# Side-chain swaps in a nanobody against a Campylobacter integrase

The target is a tyrosine-type recombinase/integrase from Campylobacter, possibly a single domain of it: MYKKHFKKTHKVIFKLGIKLELISKNPCDLIELPKFDNKRYFDYSIVIQKRFIKAICENSDPNSDIFFFLLHGRRKNEVLSLKFSDINFKTRTYTIPFKINKAKRDMIYKMSDELYSRLYKRYIVAKEQKRLNDYVFINPITDDKFKDLRKSWASLLKRNNLPKIRLHDIRHLIGTYSINYLKIPIEQVSFTLGHTNITTTQKYITANVKKSKETIENLLKSISD

The starting binder is a 114-residue nanobody (VHH): QVQLVESGGGLVQVGGSLRLSCVVSGSISDLGLIGWYRQAPGKRREMVADIPDPDLINYAGSVKGRFTISRDNAKKTSYLQMNNVKPEDTGVYYCRLVERLSYWGQGTQVTVSS

In silico complex, binder last:
Amino acid sequence: MYKKHFKKTHKVIFKLGIKLELISKNPCDLIELPKFDNKRYFDYSIVIQKRFIKAICENSDPNSDIFFFLLHGRRKNEVLSLKFSDINFKTRTYTIPFKINKAKRDMIYKMSDELYSRLYKRYIVAKEQKRLNDYVFINPITDDKFKDLRKSWASLLKRNNLPKIRLHDIRHLIGTYSINYLKIPIEQVSFTLGHTNITTTQKYITANVKKSKETIENLLKSISD
Amino acid sequence: QVQLVESGGGLVQVGGSLRLSCVVSGSISDLGLIGWYRQAPGKRREMVADIPDPDLINYAGSVKGRFTISRDNAKKTSYLQMNNVKPEDTGVYYCRLVERLSYWGQGTQVTVSS
């Protein structure tokens, strides 16, 4: 209770003649969000945040699954480097290699049902083409891993009359939306985004995997309603 | 555009059987990930079973061994065979299709009586 109201009342610590209404979007919120390091997203209203998410979810262009996957909090290179061998369709999980200080530590995440459906469809196509040893996302022009998605991303934003943001800023969008609108605990959001300093037992990692799926499914439900 | 219609609900005695059907219509390319959910009074909607592929069927622990999900891709229909039903199986059963997004039916009531 007080920690959530303390985030709002941390506004008192930074009171420099600012009205209470302005205090709710003040440095106290920035202190809670410096881990996300994106001041630009404090300027976007919840209506605009929802429009970004909706545009990504409803996009059916060839690269749509990549952008949809990025809504799960993965980094661009993690998504583009994913191979079918990293996916377990029976457990509905995928593995992202997590390399820190020469120590290799894999991060295992559960797929949302919508991500599962999109990836399974790609798996069936790749299986028929005998390409299960390849990346999940292959550039059909180069027949290789995607190098650059900026043109496709800019086109999506333009078609939807959305402000220009970088592809990486999707992670900041997810963090901001999850904490401020969905009220998801910052620890769960941090794990979902794959932040560093996760020193956990197998039991803790498994619990966070389930919570990360719940985080994304809550986000997706909030757009449907 | 996409519509899901559940049928086959009704009253069934404890230990009995009931078969639910979900017909999918509208502009879809394939049946995708289709499944069944249920909601008992005062409880959250919970997954019962889903079937993206005959080899990848998933069941809730509470129904495993008693319920069987299947699909007919030509008819764009999913079935839920409910055997050895228990009072705990009472609720509204919803069909869900997950293609790119999720689509839900309006539900069909199943009531298990002693």

The site is mostly helical. Target residues D113, E114, Y116, S117, R118, Y120 and K121 form one stretch, with C57, S64 and D65 also in helices, while N59, S60, F89, K90 and R92 lie in loops. The nanobody approaches through CDR2 and CDR3. Numbering is sequential along each chain and does not follow an antibody scheme.

All structures and binding effects here are computed, and none are measured. Each candidate makes one swap in the baseline, meaning the best design so far, and is compared with it.

## 1. G32L

G32L, in the binder's CDR1, is predicted to weaken binding. The glycine has no consistent contact with the target, whereas leucine rests against target S117 and Y120. The added contact doesn't explain the result, though the loop may need glycine's flexibility or small size. The baseline keeps G32.

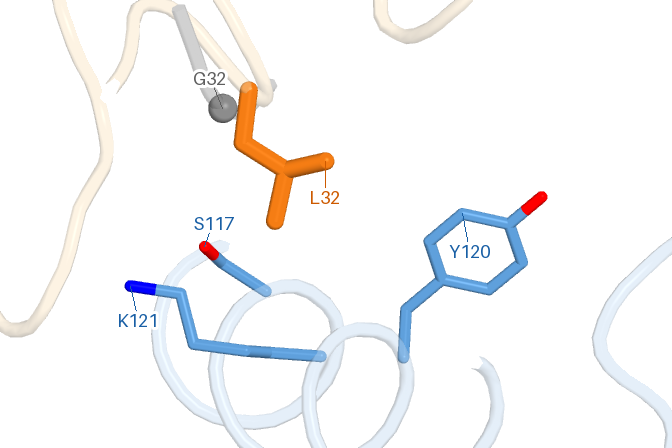
G32L beside target S117, Y120 and K121, with the old side chain in gray, the new one in orange and target residues in blue. Throughout, dashed lines are the polar contacts of just the one model drawn; some don't hold up in repeat predictions, and the text doesn't count them.

## 2. V98K

With V98K in CDR3, the nanobody is predicted to bind far more weakly. Valine sits against target D113 and E114, and its backbone hydrogen-bonds to S117. Lysine might seem a natural partner for those acids, but the candidate has no reliable pose. A compact side chain probably fits here better than a long, charged one, and V98 stays.

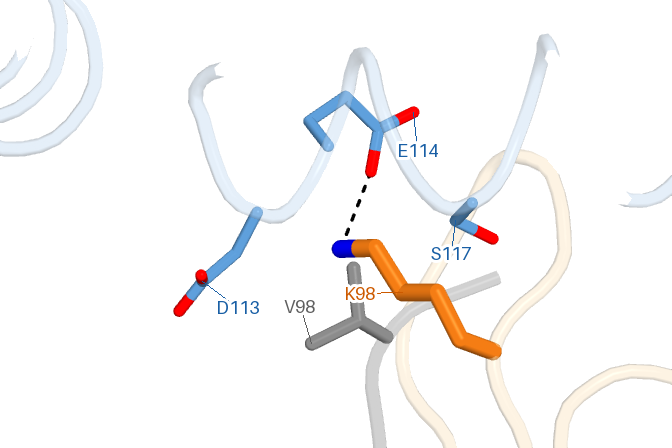
V98K with target D113, E114 and S117.

## 3. D53I

The CDR2 swap D53I is predicted to be strongly deleterious. Aspartate both touches target Y120 and hydrogen-bonds to it, and isoleucine's side chain cannot make that bond. Its loss is a plausible cause, although the modelled complex is too uncertain to show new contacts. The swap is dropped.

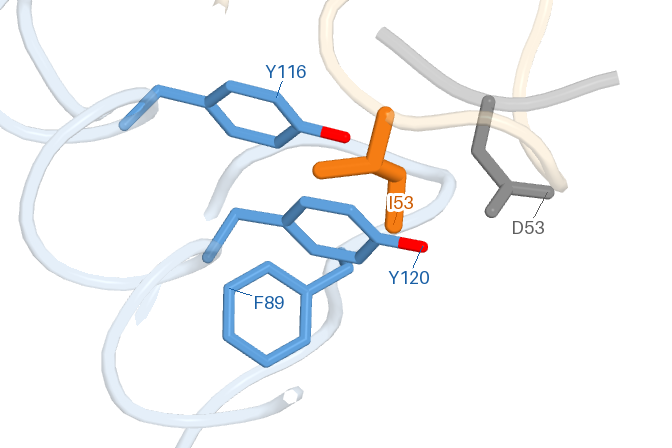
D53I, laid onto the baseline's pose, with target F89, Y116 and Y120.

## 4. L56M

L56M, also in CDR2, is predicted to be about neutral. Leucine lies against target K90 and Y120, while methionine keeps Y120 and exchanges K90 for F89. Either hydrophobic side chain appears able to cover this patch, so the baseline retains L56.

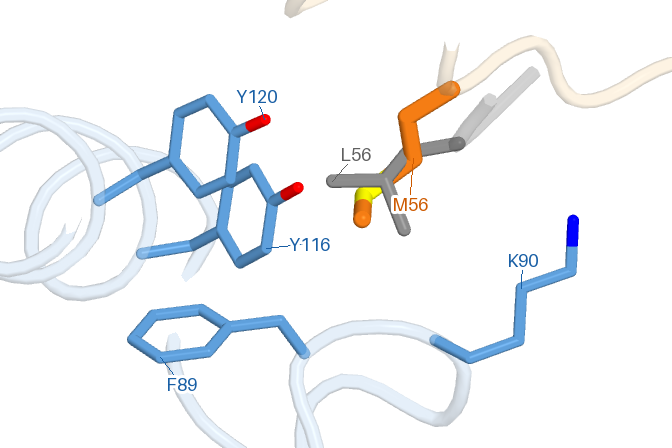
L56M among target F89, K90, Y116 and Y120.

## 5. D53E

The binder carrying D53E is predicted to bind more weakly. Glutamate preserves the charge and still touches target Y120, but the hydrogen bond disappears, as does the contact between binder L56 and target K90. One extra methylene seems enough to misplace the carboxylate, which suggests that charge alone is insufficient here. D53 remains.

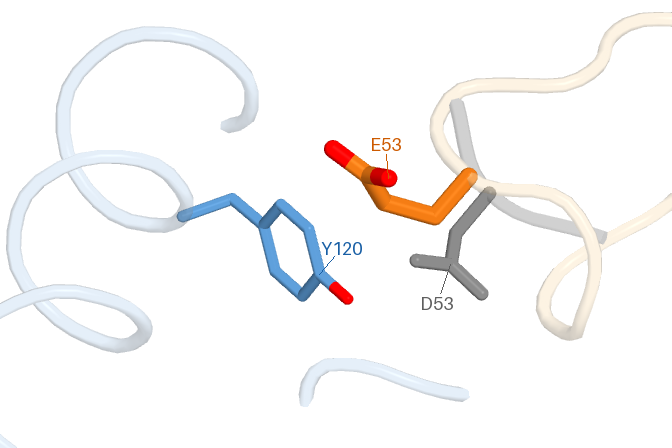
D53E next to target Y120, with the old binder laid onto the new pose.

## 6. R100E

Reversing a CDR3 charge with R100E is predicted to weaken binding greatly. Arginine forms a salt bridge with target D65, hydrogen-bonds to S64 and the N59 backbone, and lies along S60 and R118. Its own backbone also bonds to R118.

Glutamate would remove the like-charge pairing with R118, but its side chain cannot donate arginine's hydrogen bonds, which likely matters more. No dependable pose emerges, and R100 is kept.

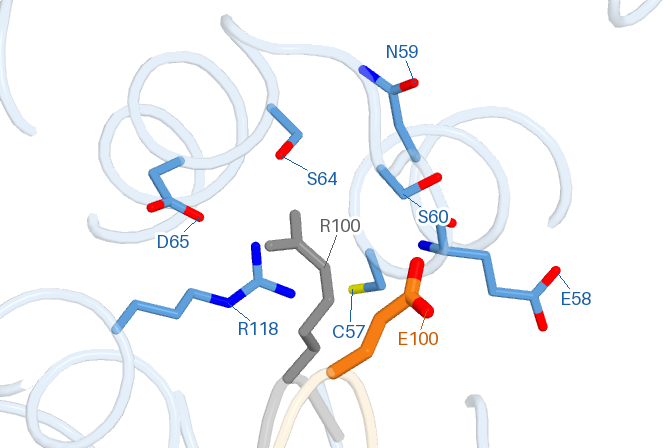
R100E, laid onto the baseline's pose, with target N59, S60, S64, D65 and R118 among the residues drawn.

## 7. L101E

L101E in CDR3 is predicted to be deleterious. Leucine contacts target C57, whereas glutamate only grazes E114. Nearby, binder E99 gains a salt bridge with target K121 but loses its backbone hydrogen bond to S117. Putting an acid beside another acid may unsettle the loop, and the swap is not carried forward.

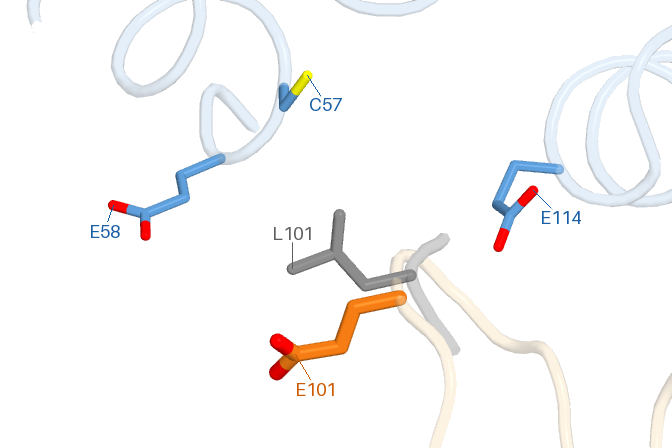
L101E near target C57, E58 and E114.

## 8. D50Q

For D50Q in CDR2, the prediction is much weaker binding. Aspartate makes a salt bridge with target R92 while sitting close to the like-charged D113. Glutamine removes that repulsion and hydrogen-bonds to both residues, which sounds attractive. The result suggests that the salt bridge is worth considerably more than these neutral bonds, so D50 stays.

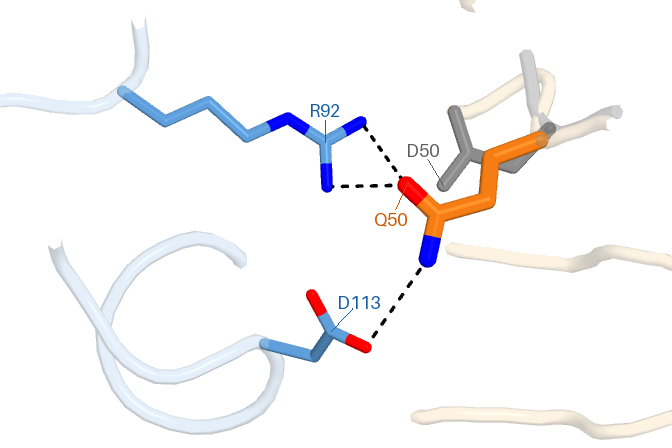
D50Q with target R92 and D113.

## 9. P52L

With P52L in CDR2, the nanobody is predicted to bind more tightly. Proline touches only target Y116, but leucine reaches both Y116 and Y120. Elsewhere, binder L33 in CDR1 comes against Y116, and binder E99 gains a salt bridge with target K121.

A larger aliphatic side chain probably covers the tyrosine rings better, and the accompanying shifts may help too. This candidate becomes the baseline.

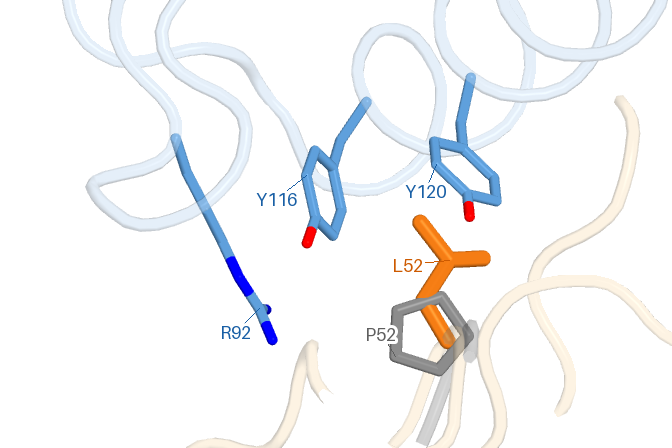
P52L with target R92, Y116 and Y120.

## 10. E99L

E99L in CDR3 is predicted to leave binding essentially unchanged. Glutamate has a backbone hydrogen bond to target S117 and the salt bridge with K121. Leucine shows neither, and merely brushes E114, S117 and R118. Those polar contacts apparently contribute little overall, or their loss is offset. The baseline keeps E99.

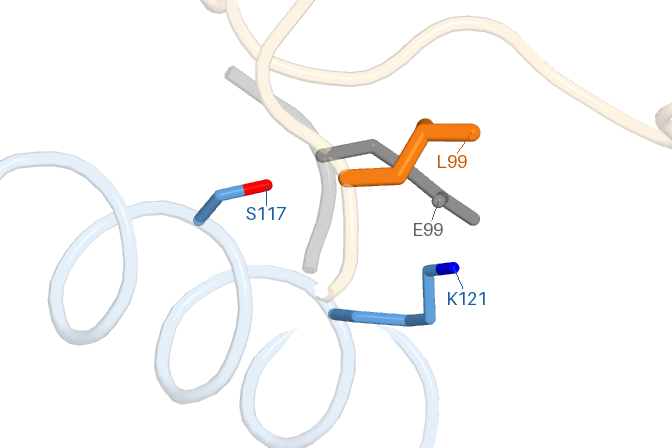
E99L beside target S117 and K121.

## 11. R100F

R100F is predicted to be highly deleterious. In this baseline, arginine hydrogen-bonds to the target's N59 backbone and lies against S60 and R118, although the earlier S64 and D65 contacts are not seen. Phenylalanine touches N59 and R118 and keeps the backbone bond to R118, but loses the N59 hydrogen bond and the S60 contact.

As with glutamate, removing the positive charge near R118 doesn't compensate. The position seems to need a long hydrogen-bond donor, and R100 remains.

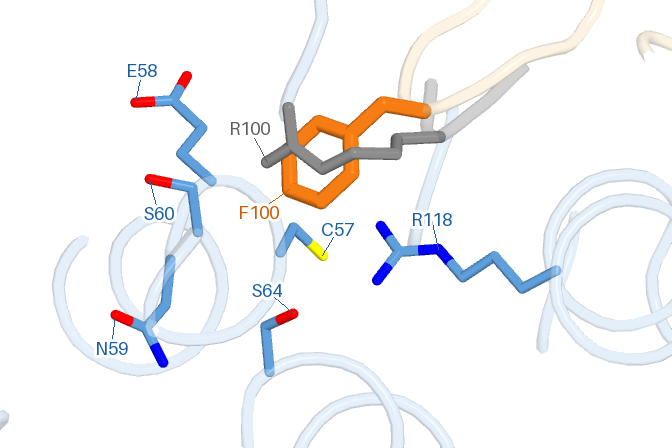
R100F with surrounding target residues, including N59, S60, S64 and R118.

## 12. L52I

Exchanging leucine for its isomer, L52I, is predicted to strengthen binding. Both side chains contact target Y116 and Y120, so the partners alone don't explain the gain. Isoleucine branches closer to the backbone and may fit the rings more snugly or steady the loop. The new baseline carries I52.

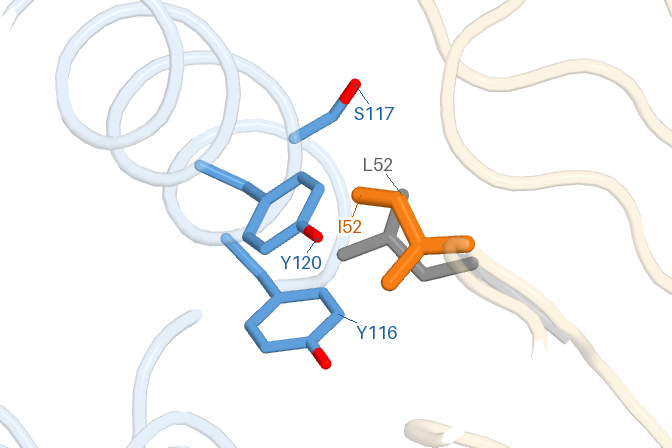
L52I with target Y116, S117 and Y120.

## 13. D53Y

The D53Y candidate is predicted to bind much more weakly. Tyrosine still lies against target Y120, but does not reproduce aspartate's hydrogen bond despite having a hydroxyl. Together with isoleucine and glutamate, this points to a need for a short side chain with a precisely placed acceptor. D53 is retained.

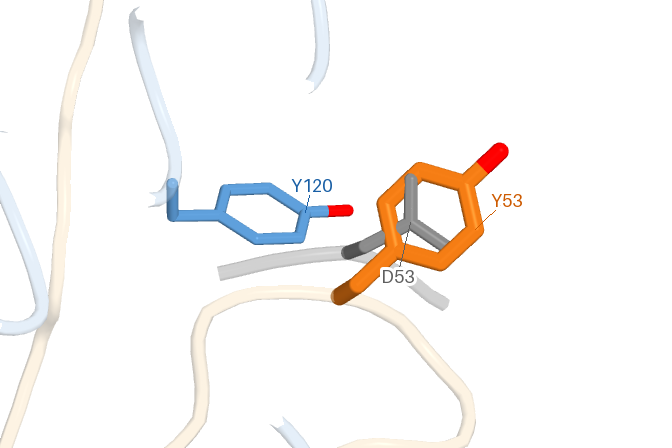
D53Y next to target Y120.

## 14. D50G

Removing a side chain with D50G is predicted to weaken binding sharply. Glycine cannot repel target D113, but neither can it pair with R92, and the binder's placement becomes uncertain. Both this swap and glutamine give up the negative charge, which supports the inference that the R92 salt bridge is an anchor. The baseline is unchanged.

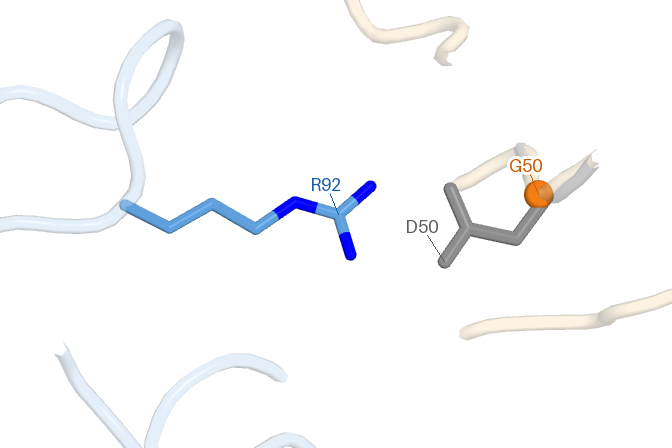
D50G, laid onto the baseline's pose, with target R92.

## 15. L101I

The predicted effect of L101I is roughly neutral. In this baseline leucine makes only slight contact with target C57, and isoleucine lightly touches C57 and E114. The position looks peripheral, accepting either aliphatic shape even though glutamate is disfavored. L101 stays.

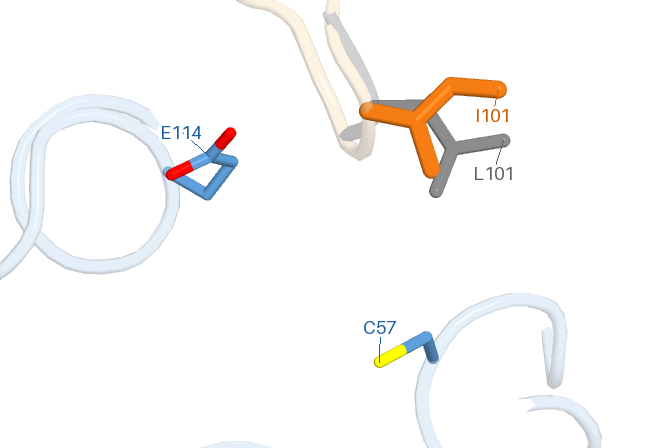
L101I near target C57 and E114.

## 16. R96Y

With R96Y in CDR3, binding is predicted to be far weaker. Arginine lies against target D113 and forms salt bridges with D113 and E114, whereas tyrosine hardly reaches D113. The backbone hydrogen bonds from binder V98 and E99 to target S117 also vanish, along with that from binder R100 to target R118.

R96 therefore appears both to match the acidic patch and to hold CDR3 against the helix. It is kept.

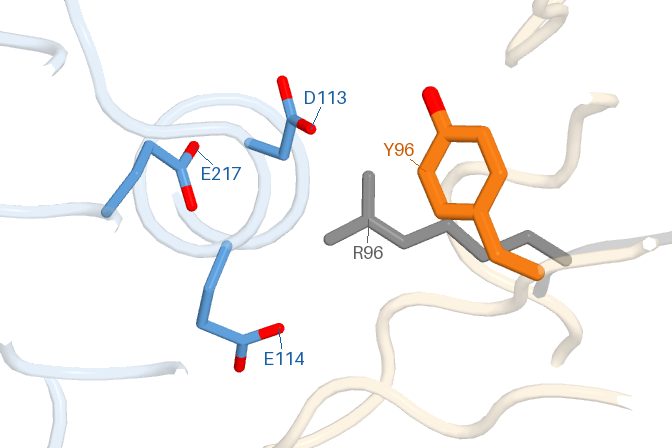
R96Y with target D113, E114 and E217.

## 17. E99L

Made this time on the I52 baseline, E99L is again predicted to be neutral. Leucine gives up the backbone bond to target S117 and the K121 salt bridge for glancing contacts with E114, S117 and R118. A salt bridge seen in a model evidently need not be essential. E99 remains in the baseline.

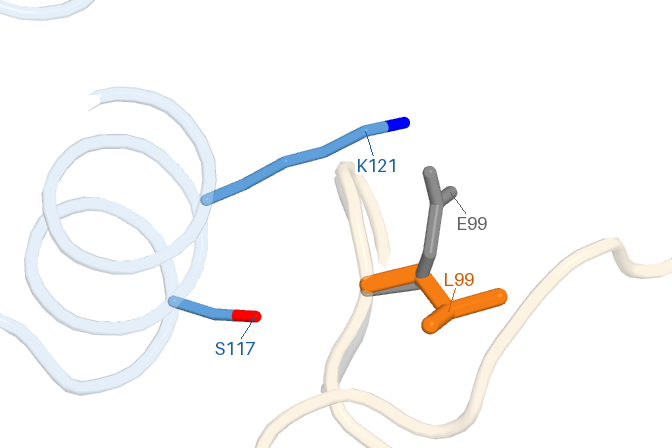
E99L with target S117 and K121.

## The best design and what this target wants

The best design differs from the start only by P52I, reached through leucine: QVQLVESGGGLVQVGGSLRLSCVVSGSISDLGLIGWYRQAPGKRREMVADIIDPDLINYAGSVKGRFTISRDNAKKTSYLQMNNVKPEDTGVYYCRLVERLSYWGQGTQVTVSS

It is predicted to bind far more tightly than the starting nanobody, and its interface is modelled with confidence.

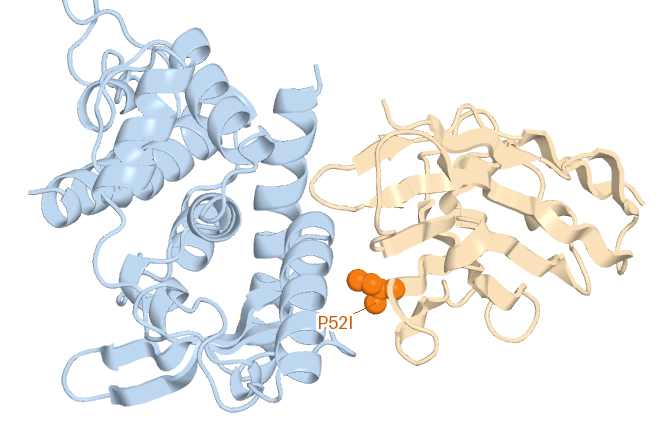
The final complex, with the target in pale blue, the binder in pale orange and the side chain that differs from the start as orange spheres.

The predictions favor a branched aliphatic residue at binder position 52, against target Y116 and Y120, with isoleucine ahead of leucine and leucine ahead of proline. Binder L33 and L56 extend this nonpolar surface, L33 toward target Y116 and L56 toward F89, K90 and Y120.

Around it, they favor keeping specific charged side chains. Binder D50 pairs with target R92, and binder D53 has the short reach needed to hydrogen-bond to target Y120. Binder R96 bridges to target D113 and E114, while binder R100 hydrogen-bonds to the target's N59 backbone and, in the final model, engages S64 and D65. A compact valine suits binder position 98, next to the target's acidic pair.

There is more freedom at binder positions 56, 99 and 101, where methionine, leucine and isoleucine, respectively, are predicted to be neutral. The predictions argue against leucine at 32, lysine at 98, glutamate at 101 and even a conservative lengthening at 53. They also argue against giving up the charge of D50 or R100 to relieve a nearby repulsion, since the polar contacts those side chains make appear to be worth much more.